The surface of profilin covered by this antibody Fv runs from the N-terminal tail, across neighbouring strands and a loop, to the C-terminal helix. It offers both hydrophobic side chains and exposed backbone.

Profilin: MADGTCQDVAIVGYKDSPSIWAAVPGKTFANITPAEVGVLVGKDRSSFFVNGLTLGGQKCSVIRDSLLQDGEFCMDLPPTFNVTVTKTDKTLVLLMGKEGVHGDLINKKYYEMASHLRRSQY

Starting design: VH: QVQLQQSGPEVVKPGASVKMSCKASGYTSTLYFDHWVRQKPGQGLDWIGYIFDLVDLEDYDEKFKGKATLTSDTSTSTAYMELSSLRSEDTAVYYCARQEFSLQKPSGMSYWGQGTLVTVSS VL: DIVMTQSPDSLAVSLGERVTMNCKSSQSLFLNIFGRNALAWYQQKPGQSPKLLIYWSDTLASGVPDRFSGSGSGTDFTLTISSVQAEDVAVYYCQQERYGITFGGGTKLEIK

Modelled complex:
């Protein structure tokens, strides 16, 4: 497939002491900080709609938060990159789409990857 | 033991394209990046790009965008690189290398193919 | 773009000598959440493919003799061979993976 769908992916542990379990070398998510993970999984579910948040130092605008309900979280990273965050029992799975890729297609790639993650015992 | 077997050498004329392959055997993980690296005669290692087919993710060094196209077939554990519009300065050995997607396992390009020599001559 | 500079370009030593070689990056390779540097070292013996020696600046890859070690942090890194053997004749490359992927220019090791 010549044009691809995603440009970045990471698997981040969020319990106790945040850590990166897997990341694409040399991309934004490899630079995620413990503080940034704390914002994603924190109890304050409203401030980031007003102030945004950062991932790897990059400013993001929050679109939808269902992380604590359905395990899903969606945001945009300028100029047009959609970022989805999906929560598992132990991890957050982050996917960033290429320019202009719709969030529905990114979610489809998540489900494909989640199947492989379960088989690899993540 | 994991082994990466690359396709045989190619001798082509300027302006031609070449597609080479890299087949992995003995690898049990489904979470990996396949990298490609160029080494011109007597010179160092020059990263071309990588592909992570599971999430349809690929990236290239700027100087190879439009020159190299990476694809893969996960069902046969085979990665491909096509080089287009070849010129004499593209004469080099082209290596494939595989890196685990997990930072909980040994990192870096842990597995290397034997290289494919591409010779571009008039 | 990130620049990876290795020094020296080449060196020749006697068997059993201690060897150090350096790799410098134009930007810090330290990954905060992981607490590790995104720096690897590779060995390429004459006529062979590269082989991973060290990852995360200081972690020895499986099957690599313990006479090899890596050190450094941030922008300055060192590969050390405590007692050079004949089979260590190779070119050694550092490689960063924090800002894309970039190899250094290499350091050629020869035996006198």
């Amino acid at each position: 497939m010549a044009d691809g769908t995603c440009q970045d992916v990471a698997i981040v542990g969020y319990k106790d002491s945040p850590s990166i379990w897997a990341a694409v070398p040399g991309k934004t998510f490899a630079n995620i900080t413990p503080a940034e993970v704390g914002v994603l999984v924190g109890k304050d579910r409203s401030s980031f709609f007003v102030n945004g948040l950062t991932l790897g130092g990059q400013k993001c605008s929050v679109i939808r938060d269902s992380l604590l309900q359905d395990g899903e979280f969606c945001m945009d990273l300028p100029p047009t990159f959609n970022v989805t965050v999906t929560k598992t029992d132990k991890t957050l799975v982050l996917l960033m789409g290429k320019e202009g890729v719709h969030g529905d297609l990114i979610n489809k790639k998540y489900y494909e990857m989640a199947s492989h993650l379960r088989r690899s015992q993540y | 033991q994991v082994q990466l077997q690359q396709s045989g050498p190619e001798v082509v004329k300027p302006g031609a394209s070449v597609k080479m392959s890299c087949k992995a055997s003995g690898y049990t993980s489904t979470l990996y990046f396949d990298h490609w690296v160029r080494q011109k005669p007597g010179q160092g290692l020059d990263w071309i790009g990588y592909i992570f087919d599971l999430v349809d993710l690929e990236d290239y060094d700027e100087k190879f965008k439009g020159k190299a196209t990476l694809t893969s077939d996960t069902s046969t554990s085979t990665a491909y690189m096509e080089l287009s519009s070849l010129r004499s300065e593209d004469t080099a050995v082209y290596y494939c290398a595989r890196q685990e997607f997990s930072l909980q396992k040994p990192s870096g390009m842990s597995y290397w193919g034997q290289g494919t020599l591409v010779t571009v001559s008039s | 773009d990130i620049v990876m500079t290795q020094s020296p370009d080449s060196l020749a030593v006697s068997l059993g000598e201690r060897v150090t070689m350096n790799c410098k990056s134009s930007q810090s390779l330290f990954l905060n959440i992981f607490g590790r540097n995104a720096l690897a070292w590779y060995q390429q013996k004459p006529g062979q493919s590269p082989k991973l020696l060290i990852y995360w600046s200081d972690t020895l890859a499986s099957g690599v003799p313990d006479r090899f070690s890596g050190s450094g942090s941030g922008t300055d890194f060192t590969l050390t061979i405590s007692s050079v053997q004949a089979e260590d004749v190779a070119v050694y490359y550092c490689q960063q993976e924090r800002y894309g992927i970039t190899f250094g220019g290499g350091t050629k090791l020869e035996i006198k």

Numbering is sequential along each chain, and binder residues are marked VH or VL. All structures here are computer models, and every outcome is predicted from them rather than measured. Each trial modifies the working design, the best so far, and is compared with it.

## Trial 1: VH 101

VH F101->Y is predicted to bind far worse, so the starting sequence remains the working design. The phenylalanine, in CDR-H3, lies against target V9, I11, A22 and A23, whereas the tyrosine variant cannot be placed reliably. Those target side chains are all nonpolar, so the added hydroxyl may be buried without a hydrogen-bond partner.

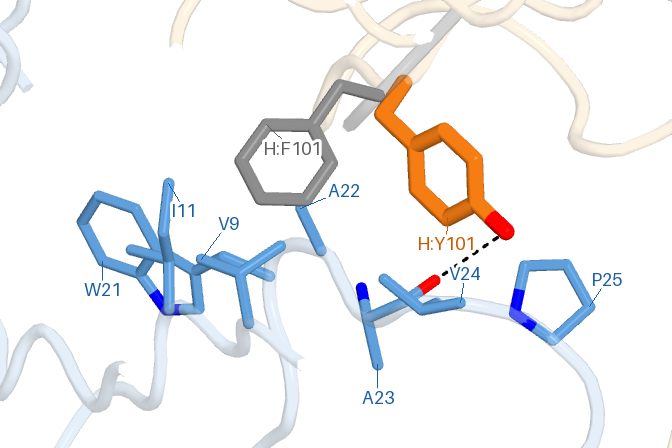
VH F101->Y, with the old side chain in gray, the new one in orange, and target V9, I11 and W21 to P25 in blue. Each close-up shows one of several predicted models, with close polar atoms joined by dashes; a bond that most other predictions lack is treated as absent in the text.

## Trial 2: VL 33 and 101

VL I33->N/I101->F comes out ahead in the prediction and becomes the working design. VL I33 spreads over target P18 to I20 and I32 to P34. Asparagine keeps the I20 contact and hydrogen-bonds to the backbone of target A30 and I32, which a hydrocarbon side chain cannot do. VL F101 reaches target P25, where isoleucine has no steady contact. Either substitution could supply the gain.

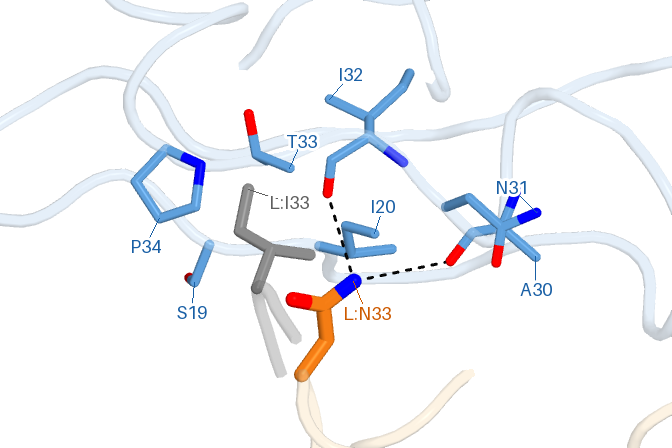
VL I33->N beside target S19, I20 and A30 to P34.

## Trial 3: VH 30

With VH T30->R, predicted affinity rises, and the substitution is kept. Both residues rest against H116 in the target's C-terminal helix, but arginine adds a hydrogen bond from its own backbone. VH L31 also gains contact with H116, while VH L54 moves from it to target E112. The benefit may come from how these loops settle along the helix.

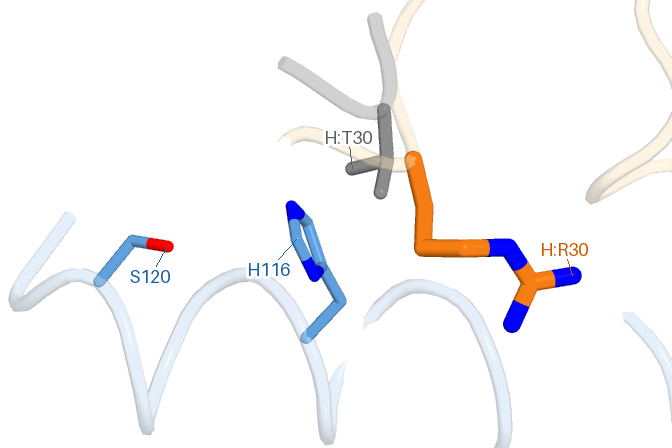
VH T30->R near target H116 and S120.

## Trial 4: VH 31 and 52

VH L31->Y/F52->V comes out far behind in the prediction and is dropped. In the working design, VH L31 nestles against target M113, H116 and Y122, and VH F52 covers target V9. The variant yields no trustworthy model of the complex. Tyrosine might crowd the helix, or the smaller valine might leave a gap, but the effects cannot be separated.

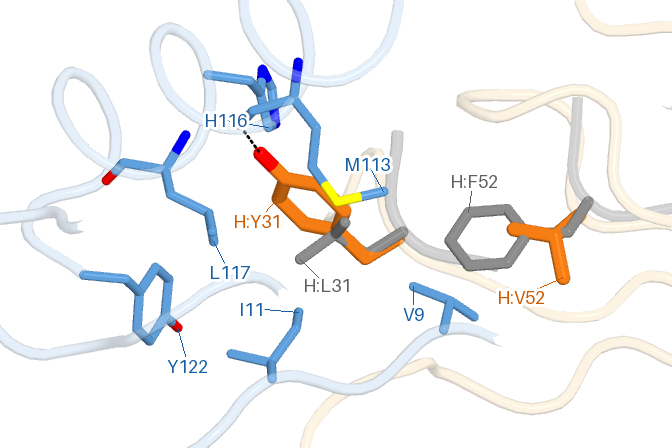
VH L31->Y/F52->V with target V9, I11, M113, H116, L117 and Y122.

## Trial 5: VH 56 and VL 97

VH D56->F/VL E97->V is predicted to impair binding and is not kept. VH D56 lies against target G4, T5 and K109, hydrogen-bonding to the tail through both backbone and side chain. Phenylalanine touches target D3 and K109 and bonds only through its backbone, while VH E58 loses its bond to target G4. A bulky ring may fit poorly beside the tail. VL 97 only grazes target P25 in either form.

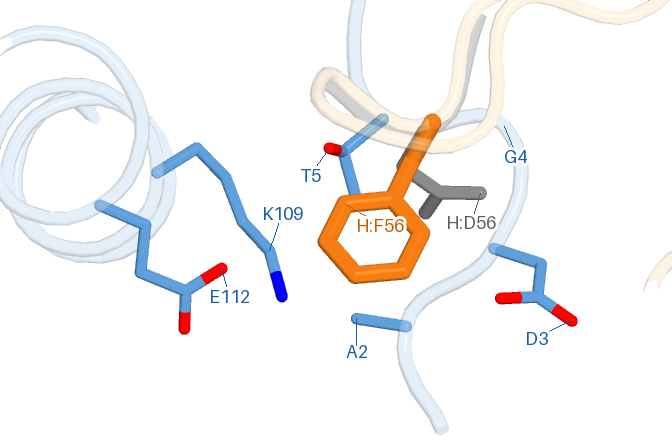
VH D56->F beside target A2 to T5, K109 and E112.

## Trial 6: VH 50 and 103, VL 33

Under VH Y50->W/VH L103->W/VL N33->L, predicted affinity falls, and the working design stands. VH W50 leans more firmly on target V24. VH W103 keeps leucine's backbone bond to target W21 and extends to I20, A23, P25 and A30. VL L33 covers a broad patch including target V12, P18 and V37, but gives up the hydrogen bond to target I32. VH D56 also loses its backbone bond to target T5. The lost bonds may outweigh the added hydrophobic contact.

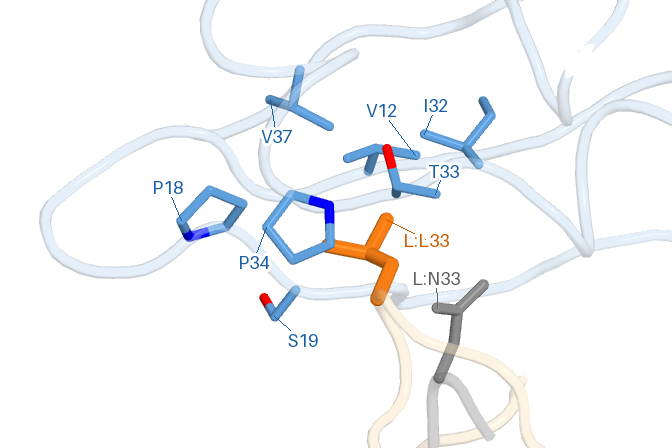
VL N33->L among target V12, P18, S19, I32 to P34 and V37.

## Trial 7: VH 103 and 104, VL 97

VH L103->P/VH Q104->H/VL E97->M is predicted to bind better, and all three are carried forward. The old VH residues both hydrogen-bond to the backbone of target W21. Those bonds disappear: proline instead fits against target I11, W21, L117 and Y122, and histidine also meets Y122. Proline has no backbone NH to donate, but its rigid ring may hold CDR-H3 against this hydrophobic patch. VL M97, like the glutamate, only brushes target P25.

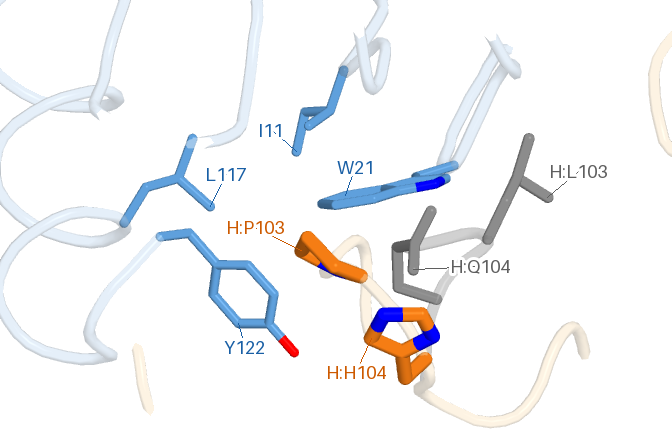
VH L103->P/Q104->H with target I11, W21, L117 and Y122, the old binder superimposed on the new pose.

## Trial 8: VH 31 and VL 98

VH L31->W/VL R98->V is predicted to impair binding severely and is discarded. Tryptophan retains leucine's contacts with target M113, H116 and L117 and adds I11. However, VH R30, L54 and V55 lose their respective contacts with target H116, E112 and K109, suggesting that the large ring displaces its neighbours from the helix. VL V98 preserves the backbone bond to target G26, though removing the arginine may also matter.

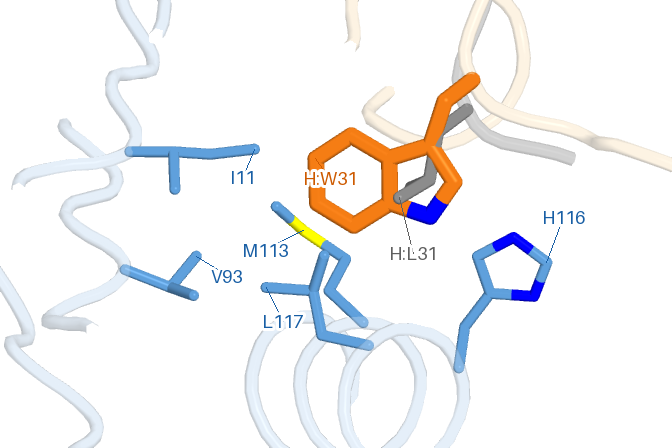
VH L31->W with target I11, V93, M113, H116 and L117.

## Trial 9: VH 31 and 101

With VH L31->T/F101->I, predicted affinity falls sharply, so neither is kept. Threonine only skims the helix that leucine sits against. Isoleucine retains target A22 and gains a bond from its backbone to target Y122, but loses phenylalanine's contacts with V9, I11, A23 and M113. Both smaller side chains probably leave hydrophobic space unfilled.

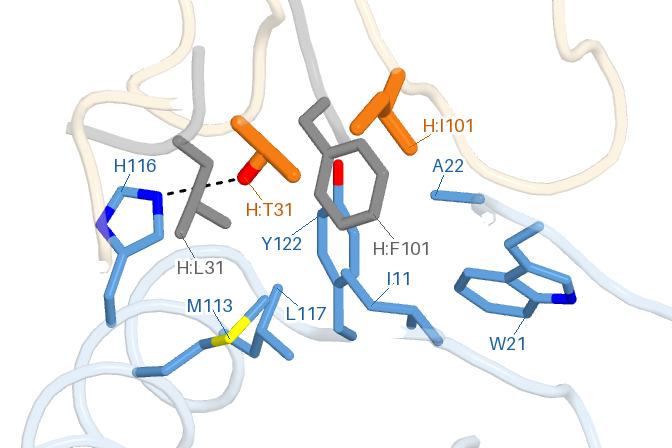
VH L31->T/F101->I with target I11, W21, A22, M113, H116, L117 and Y122.

## Trial 10: VL 33

VL N33->I, a return to the starting residue, is predicted to bind far worse, and asparagine stays. Isoleucine touches target P18, I20 and I32 to P34 but cannot hydrogen-bond to the I32 backbone. The binder shifts, and VH L31 and L54 lose contacts with the C-terminal helix. This isolated substitution supports asparagine's part in trial 2, plausibly because a directional bond fixes the binder's orientation.

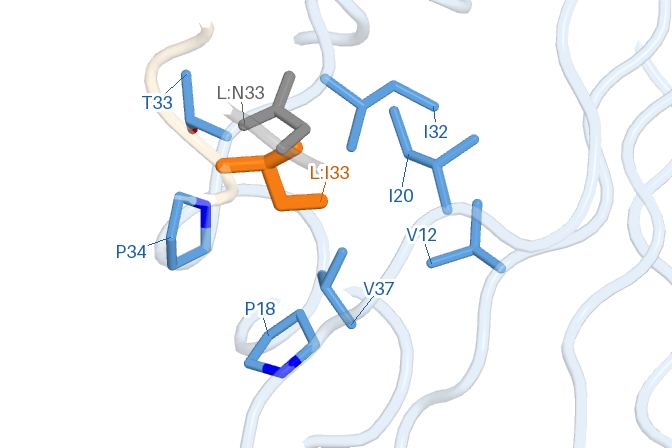
VL N33->I among target V12, P18, I20, I32 to P34 and V37.

## Trial 11: VL 31

VL L31->G comes out far behind in the prediction and is dropped. Neither residue touches the target steadily, so direct contacts do not explain the result. The binder shifts, and on the other chain VH L31 leaves target M113 and H116. The VL leucine may support the shape of CDR-L1, which flexible glycine would loosen.

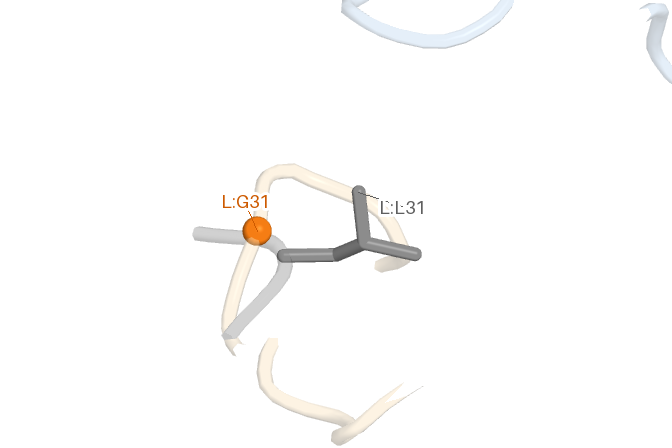
VL L31->G, with the old binder superimposed on the new pose and no target residue near enough to draw.

## Trial 12: VH 56 and 107

VH D56->G/S107->W is predicted to improve binding, and both join the working design. Glycine gives up aspartate's side-chain bond to target T5, but its backbone bonds to both G4 and T5, and VH I51 gains contact with target A2. Having no side chain may let CDR-H2 lie closer to the tail. Tryptophan covers target A22 and A23, where serine makes no lasting contact. Either or both could be responsible.

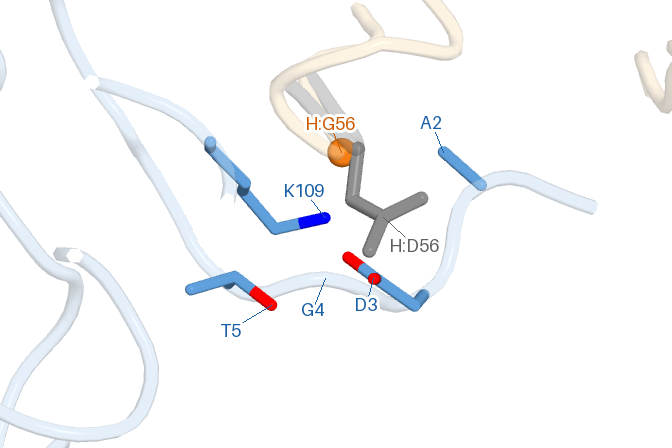
VH D56->G beside target A2 to T5 and K109.

## Trial 13: VH 57 and 102

After VH L57->V/S102->N, predicted affinity falls steeply, and the working design is retained. Valine keeps leucine's contact with target Q7 and adds C6, but VH V55 no longer rests on C6 and VH G56 loses its bond to target G4. VH 102 trades faint contacts with target I11, W21 and A22 for a faint one with L117. The pairing with the tail may be disturbed, though these modest changes hardly explain so large a drop.

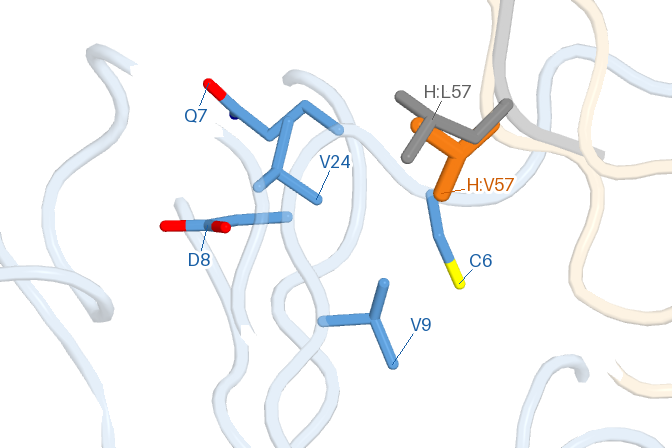
VH L57->V with target C6 to V9 and V24.

## Trial 14: VH 58, VL 32 and 34

VH E58->I/VL N32->S/VL F34->Y leaves predicted affinity about unchanged and is not adopted. The contacts are similarly steady: VH 58 still touches target A2, VL 34 still lies on target I20, and VL 32 has no consistent partner. These positions seem tolerant, although opposing effects could cancel.

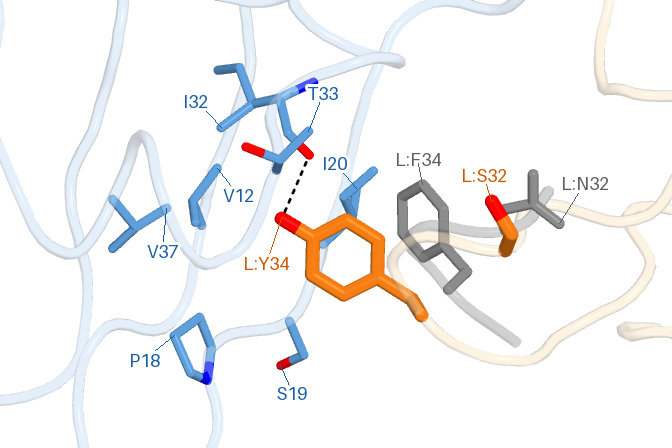
VL N32->S/F34->Y near target V12, P18 to I20, I32, T33 and V37.

## What profilin wants from a binder

The best design is the one from trial 12, predicted to bind far better than the start, with a confidently modelled interface. It carries VH T30->R/D56->G/L103->P/Q104->H/S107->W and VL I33->N/E97->M/I101->F.

Final design: VH: QVQLQQSGPEVVKPGASVKMSCKASGYTSRLYFDHWVRQKPGQGLDWIGYIFDLVGLEDYDEKFKGKATLTSDTSTSTAYMELSSLRSEDTAVYYCARQEFSPHKPWGMSYWGQGTLVTVSS VL: DIVMTQSPDSLAVSLGERVTMNCKSSQSLFLNNFGRNALAWYQQKPGQSPKLLIYWSDTLASGVPDRFSGSGSGTDFTLTISSVQAEDVAVYYCQQMRYGFTFGGGTKLEIK

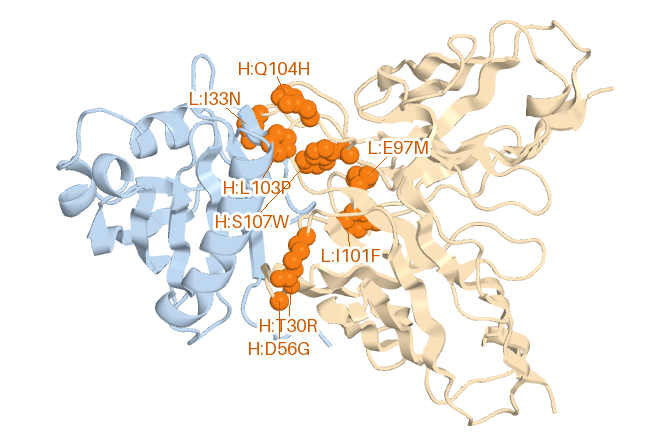
The whole final complex, with profilin in pale blue, the binder in pale orange and side chains that differ from the start as orange spheres.

The predictions favor a hydrophobic centre of closely fitted side chains: phenylalanine at VH 101 over target V9, I11 and A22, and medium-sized leucine at VH 31 against target M113, H116 and L117. VH F52, L54 and V55 extend this surface. So do VH P103 and W107, though each arrives with other substitutions and its own share is unknown.

Around that centre, they favor well-placed polar bonds. Asparagine at VL 33 engages the backbone of target I32, and arginine at VH 30 lies on target H116, forming a salt bridge with E112 in the final model. Both choices are supported by single substitutions. VH V55 and G56 pair with the backbone of the target's tail, VL R98 pairs with that of target G26, and VH D59 meets the opposite charge of target K27.

The predictions argue against tyrosine at VH 101, a hydrophobic residue at VL 33 and glycine at VL 31. Combined substitutions also cast doubt on resizing VH 31, shrinking VH 52 or 101, adding bulk at VH 56, and altering VH 57 or 102. Touching more of profilin is not enough: the favored side chains fit their own site while leaving the other loops seated.